# Sequence changes in a minibinder against 1,4-dihydroxy-2-naphthoyl-CoA hydrolase

The target was a bacterial 1,4-dihydroxy-2-naphthoyl-CoA hydrolase.

Target sequence: MSSRFDYHFRVQLHDIDAAGVVFFSHTLRHAHDAYEAFMAEMGFSLHDLIEAKQGLPLVHSEADYLRPMRHGDAVKIRLQVERLGDSSFTIAYQFFDSQGDKLARVRTTHVMLDLSNGSSMPLSEELRKSLAAYLE

Starting binder: GISVEVRSDEESLTFRVRDSDDPFDATARVYRDPNGDHIRVIIDSYSRNDLADIEVFELVEEFLR

Co-folded model of the target and the binder:
């Protein structure tokens, strides 16, 4: 059974629009927060990658907004690795309310980039191994 | 500066976002479920920025209000 990473947040007032529901872009922000926490949990600092002239830019994202999120909602994001390639990977995020019902789904594809020349490069062995533990 | 091109068809709105001052180029496609209960957004981007999808979607949301 693959490992699972859960990230929790509560919907803040600054997340909501005039209709009282979370901005779609803020849903993506919370997925990115979960992604950063995930990478840090595995010991991979995005800041350290940039200092090594490497990056993991996002080249593709998909979001399915299934039900609105409102101020004060407690939300859990379950993060899994959906695909692991030579120089890229896809992360899947499932958003659940406090009762376990699905609120949204997000998927992001990241590519390892050599920032010195702008070319893609293979994932390091350490990163690949860490991501593989969460491969669904 | 930032430019946004918008195209529509029966199923989707497509936004092409480019920045003439920076190597940044993104396409956002917004699909609405025929019943209106579900929205799907797909973003493809060329950028060195990990947050490119958020930046693109903020522009799209502002356009849509």
């Amino acid at each position: 059974m693959s490992s699972r990473f859960d990230y929790h947040f509560r919907v803040q007032l600054h997340d909501i629009d005039a209709a009282g529901v979370v901005f779609f872009s803020h849903t993506l922000r919370h997925a990115h927060d979960a992604y950063e926490a995930f990478m840090a949990e595995m010991g991979f600092s995005l800041h350290d990658l940039i200092e090594a002239k490497q990056g993991l830019p996002l080249v593709h994202s998909e979001a399915d907004y299934l039900r609105p999120m409102r101020h004060g909602d407690a939300v859990k994001i379950r993060l899994q690795v959906e695909r692991l390639g030579d120089s890229s990977f896809t992360i899947a995020y499932q958003f659940f309310d406090s009762q376990g019902d699905k609120l949204a789904r997000v998927r992001t594809t990241h590519v390892m980039l050599d920032l010195s020349n702008g070319s893609s490069m293979p994932l390091s062995e350490e990163l690949r191994k860490s991501l593989a533990a969460y491969l669904e | 500066g930032i430019s946004v091109e918008v195209r529509s068809d029966e199923e989707s709105l497509t936004f092409r976002v480019r920045d003439s001052d920076d190597p940044f180029d993104a396409t956002a496609r917004v699909y609405r479920d025929p019943n209106g209960d579900h929205i799907r957004v797909i973003i493809d981007s060329y950028s060195r920025n990990d947050l490119a999808d958020i930046e693109v979607f903020e522009l799209v949301e502002e356009f849509l209000r």

All structures and outcomes were computational predictions, and none was measured experimentally.

## Step 1

Together, the binder changes R18→D, V41→L, R48→L and I54→F sharply decreased predicted affinity. V41, on the binder's fourth strand, had paired its backbone with target A63 and rested against Y65. Loop residue R48 had hydrogen-bonded to the target's L115 backbone, while helical I54 lay against target L28, R29 and H32. R18 had no stable partner. The variant could not be placed reliably, leaving the cause unresolved.

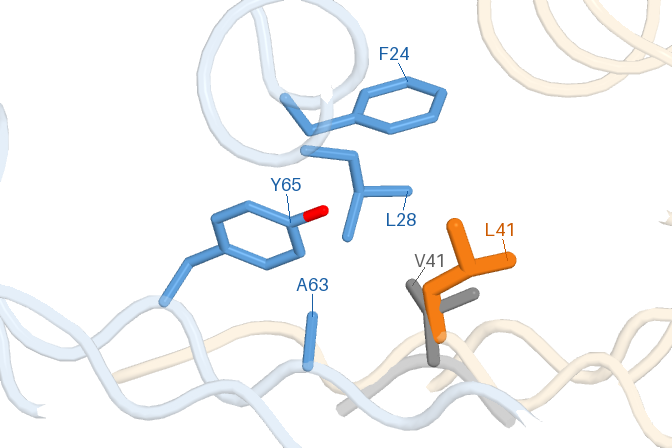
V41→L near target F24, L28, A63 and Y65, with the old side chain gray, the new orange and target residues blue. Throughout, dashed lines are the polar contacts of just the one model drawn; the text follows the consensus of the predictions, so the two can differ.

## Step 2

Combining V41→L and R48→L with D53→H was predicted to be severely damaging. D53, in the binder's helix, had formed hydrogen bonds with target H32 and S61. Without a dependable model of the new complex, none of the three changes could be singled out.

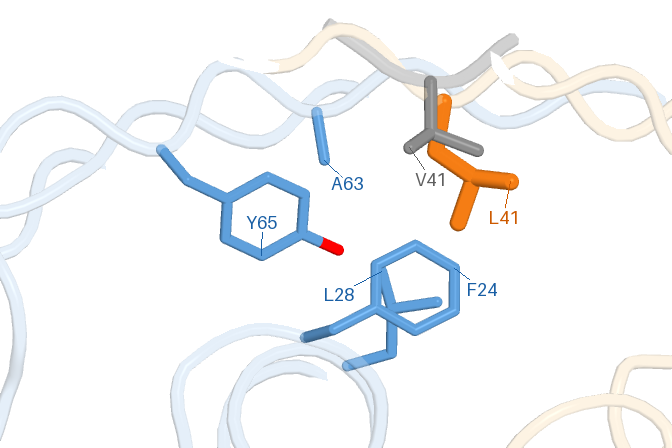
V41→L beside target F24, L28, A63 and Y65.

## Step 3

With R40→E, S45→H and E61→D, predicted affinity decreased steeply. On the strand, R40 had formed a salt bridge with target E62, and S45 had bonded to the backbone of target L58 and V59. Helical E61 had hydrogen-bonded to target F24 and S25. No clear binding mode emerged, but a glutamate facing target E62 plausibly replaced attraction with repulsion.

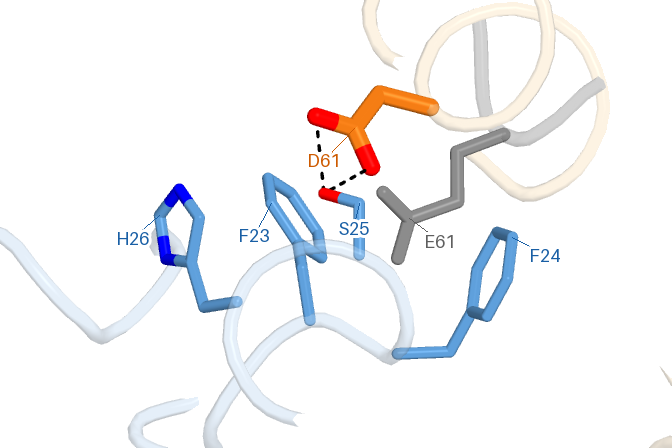
E61→D beside target F23, F24, S25 and H26.

## Step 4

The set R40→H, S45→D, D50→E and E61→D was predicted to be damaging. Loop residue D50 had only grazed the target around H32 and L58. The new contacts were uncertain, although histidine, being shorter than arginine and mostly neutral, would probably not sustain the bridge to target E62.

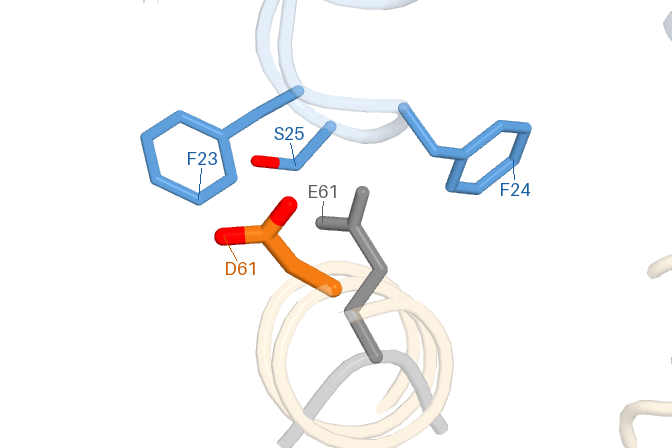
E61→D with target F23, F24 and S25.

## Step 5

I39→V, R40→E and S47→N produced a large decrease in predicted affinity. Strand residue I39 had leaned on target F24 and paired with the Y65 backbone, whereas loop residue S47 merely brushed target P57. The complex was poorly defined, but charge reversal at binder position 40 was again a likely contributor.

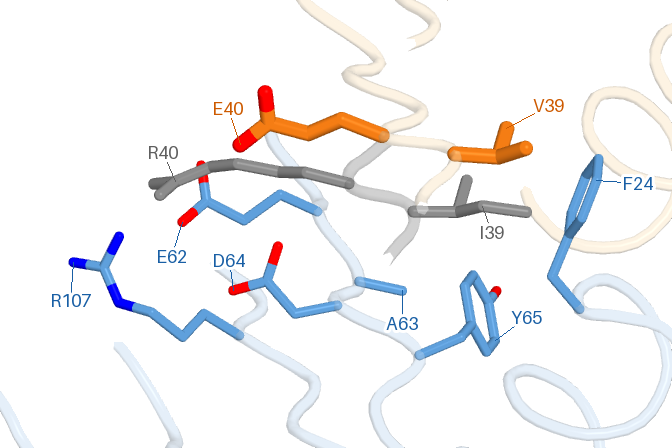
I39→V and R40→E among target F24, E62, D64, Y65 and R107.

## Step 6

Pairing R48→L with E61→D decreased predicted affinity. A leucine side chain cannot donate a hydrogen bond to target L115, and aspartate may have been too short to reach the backbone of target F24 and S25. Both explanations remained tentative because the binder's position was uncertain.

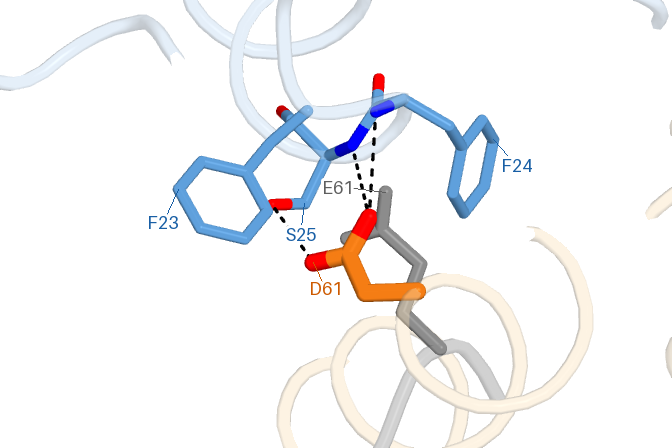
E61→D next to target F23, F24 and S25.

## Step 7

D37→E, V41→L, R48→L and I54→F were jointly predicted to be highly damaging. D37, early in the fourth strand, had made only glancing contact with target Y65 and L66. The other three changes were shared with step 1, suggesting that the problem lay among them, though no trustworthy structure showed where.

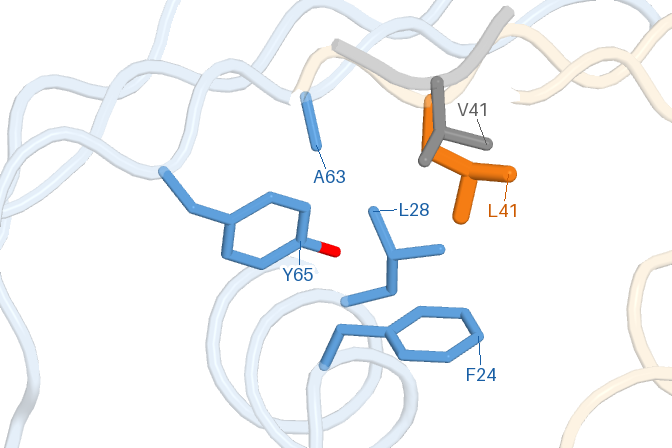
V41→L with target F24, L28, A63 and Y65.

## Step 8

After R48→L and E61→P, predicted affinity decreased greatly. Proline lacks the carboxylate that had engaged target F24 and S25, and it also tends to disrupt helices. Either effect could have contributed, but the variant had no reliable placement.

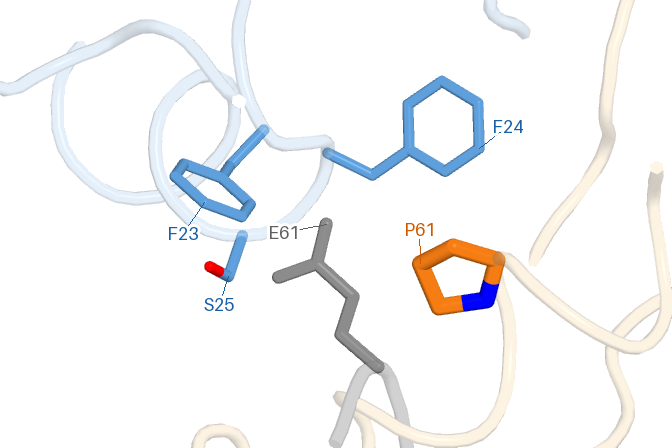
E61→P, overlaid on the working design's pose, near target F23, F24 and S25.

## Step 9

The combination D44→Q, R48→E and E61→Q was predicted to be strongly damaging. Strand residue D44 had hydrogen-bonded to target H60, so all three changes altered the charge of a hydrogen-bonding residue. What replaced those bonds could not be established, and the starting sequence remained the working design.

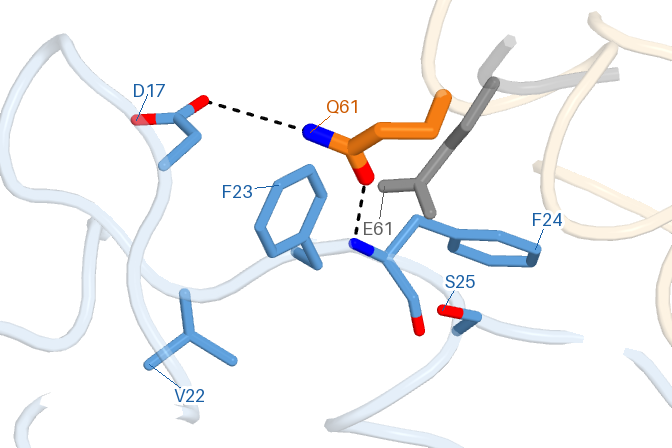
E61→Q near target D17, V22, F23, F24 and S25.

## Step 10

S8→R, D53→H, F57→L and E58→D increased predicted affinity, and all four entered the working design. H53 kept a hydrogen bond to target S61, gave up the one to H32, and lay against L58 and H60. The smaller L57 retained target S25 and L28 but released F24 and Y65. D58 exchanged a salt bridge with target R29 for a hydrogen bond to S25, while R8 made no lasting contact.

Elsewhere, binder E61 lost its bonds to target S25 and approached the like-charged D17. These mixed contacts did not clearly explain the gain, although histidine may have fitted the target's strand better than aspartate.

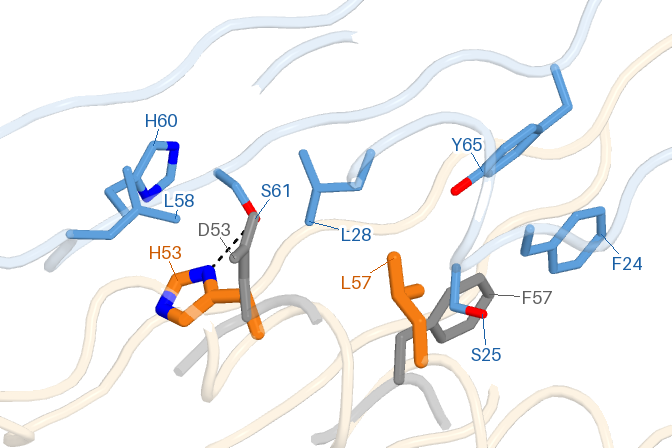
D53→H and F57→L among target F24, S25, L28, L58, H60, S61 and Y65.

## Step 11

Adding S20→P, D37→G and V41→L decreased predicted affinity relative to the new working design. L41 kept valine's contacts and also reached target F24, and neither P20 nor G37 engaged the target. Despite new hydrogen bonds elsewhere, binder I42 lost contact with target E62, and binder I54 with target L28. Those losses, or strain from proline in a loop, may have outweighed the gains.

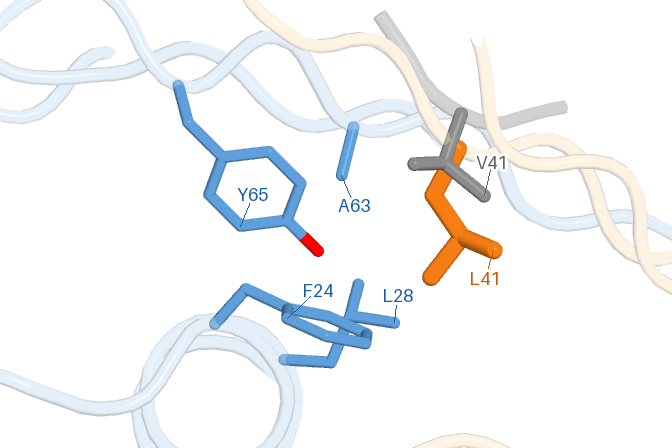
V41→L alongside target F24, L28, A63 and Y65.

## Step 12

R40→V, I43→L, D50→M and I54→V were predicted to be very damaging. In the working design, R40 bridged target E62 and D64, I43 paired with target S61, D50 bonded to the target's L58 backbone, and I54 touched target S25, L28 and R29. No convincing complex resulted, possibly because valine and methionine could not replace the polar interactions of R40 and D50.

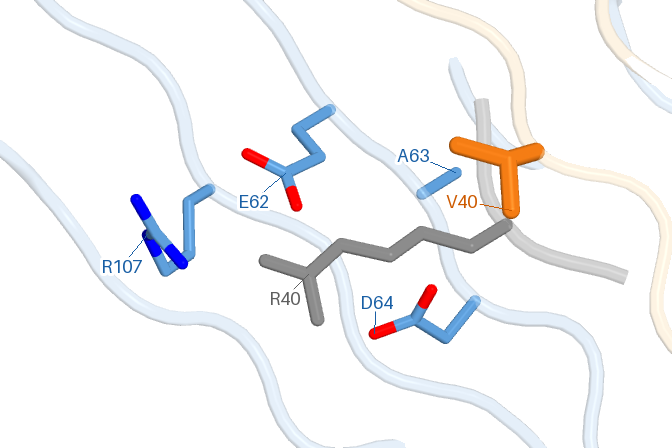
R40→V near target E62, A63, D64 and R107.

## Step 13

When V41→L was combined with Y46→P, predicted affinity decreased sharply. L41 kept its backbone bond to target A63 but lacked valine's contact with Y65. Although binder position 46 had no stable partner before or after, neighbouring S45 lost its bond to target L58, and H53 no longer packed against target S61. Proline may therefore have distorted the end of the strand.

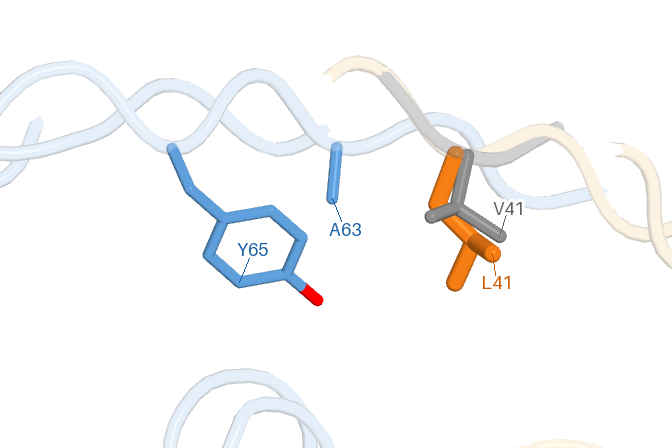
V41→L beside target A63 and Y65.

## Step 14

D37→G, I42→V and I54→F were predicted to be advantageous and were carried forward. F54 lay against target L28, R29 and H32, trading S25 for H32, whose ring may have suited an aromatic neighbour. V42 preserved contact with target E62, and G37 had no steady partner. Binder H38 also gained target Y65, and H53 bonded to the target's L58 backbone. The benefit could not be assigned to one change.

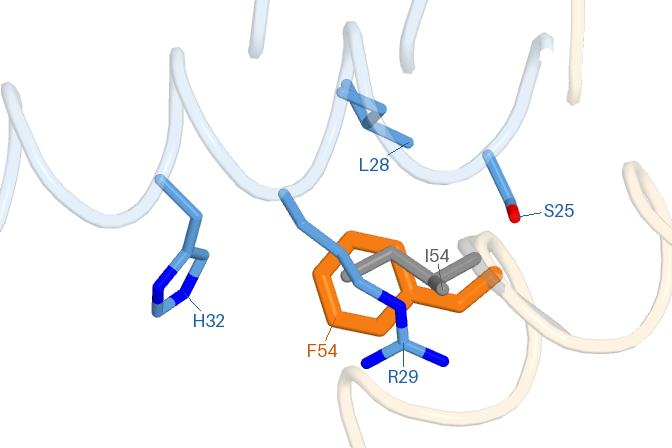
I54→F among target S25, L28, R29 and H32.

## Step 15

With E11→Y and V41→L, predicted affinity increased, and both joined the working design. Loop position 11 made no persistent contact in either form. L41 kept the backbone bond to target A63, but its side chain met F24, S25 and L28 instead of Y65. Binder V30, I43 and L57 gained target F24, L28 and R29, respectively, although V42 lost target E62 and H53 its bond to target L58.

Fuller hydrophobic packing was the likely explanation. Because leucine had also appeared in several rejected variants, its value seemed to depend on the accompanying residues.

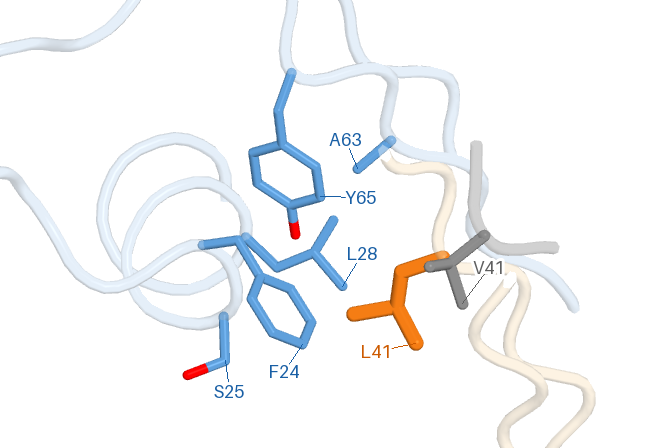
V41→L among target F24, S25, L28, A63 and Y65.

## Step 16

L41→Y, S47→K, E61→W and L64→E were predicted to be severely damaging and were discarded. Helical L64 had covered target F23 and F24, while E61 had bonded to target S25 and bridged to R29. The variant's arrangement was unresolved, but tyrosine and tryptophan may have crowded the site, and glutamate would have suited the two phenylalanines poorly.

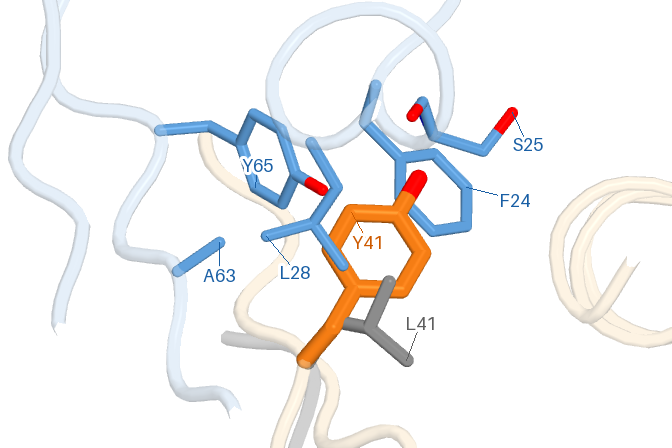
L41→Y, overlaid on the working design's pose, near target F24, S25, L28, A63 and Y65.

## The final design and the target's preferences

The best design came from step 15, with predicted affinity greatly increased over the start. It carried S8→R, E11→Y, D37→G, V41→L, I42→V, D53→H, I54→F, F57→L and E58→D.

Final binder: GISVEVRRDEYSLTFRVRDSDDPFDATARVYRDPNGGHIRLVIDSYSRNDLAHFEVLDLVEEFLR

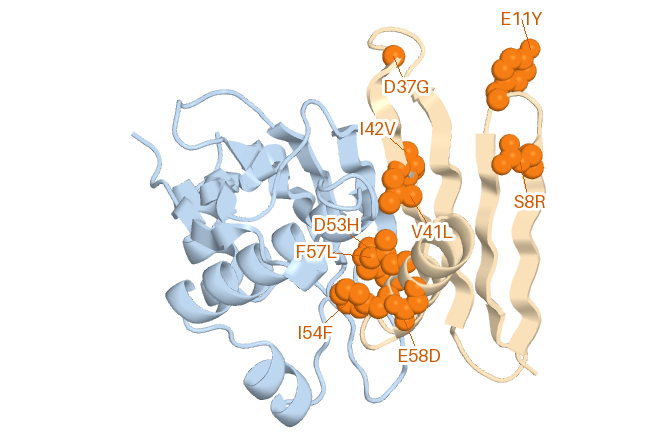
The final complex, with the target pale blue, the binder pale orange and side chains differing from the start as orange spheres.

The predictions favored a binder strand whose positions 39, 41, 43 and 45 paired with the backbone of target Y65, A63, S61 and V59. They also favored hydrophobic side chains at binder positions 30, 39, 41, 43, 57, 60 and 64 over target F23, F24 and L28, with the rings of binder H53 and F54 against target L58 and H32. The preferred polar contacts joined binder R40 to target E62 and D64, binder D50 to target H32 and the L58 backbone, and the acidic binder residues D58 and E61 to target R29.

Changes were never tested singly, so the warnings applied to combinations. The predictions disfavored every variant that replaced binder R40, S45, R48 or E61, although R48 made no steady contact in the final complex. They likewise argued against introducing proline, particularly into the binding strand or helix, and against exchanging the leucine over the target's phenylalanines for a charged residue.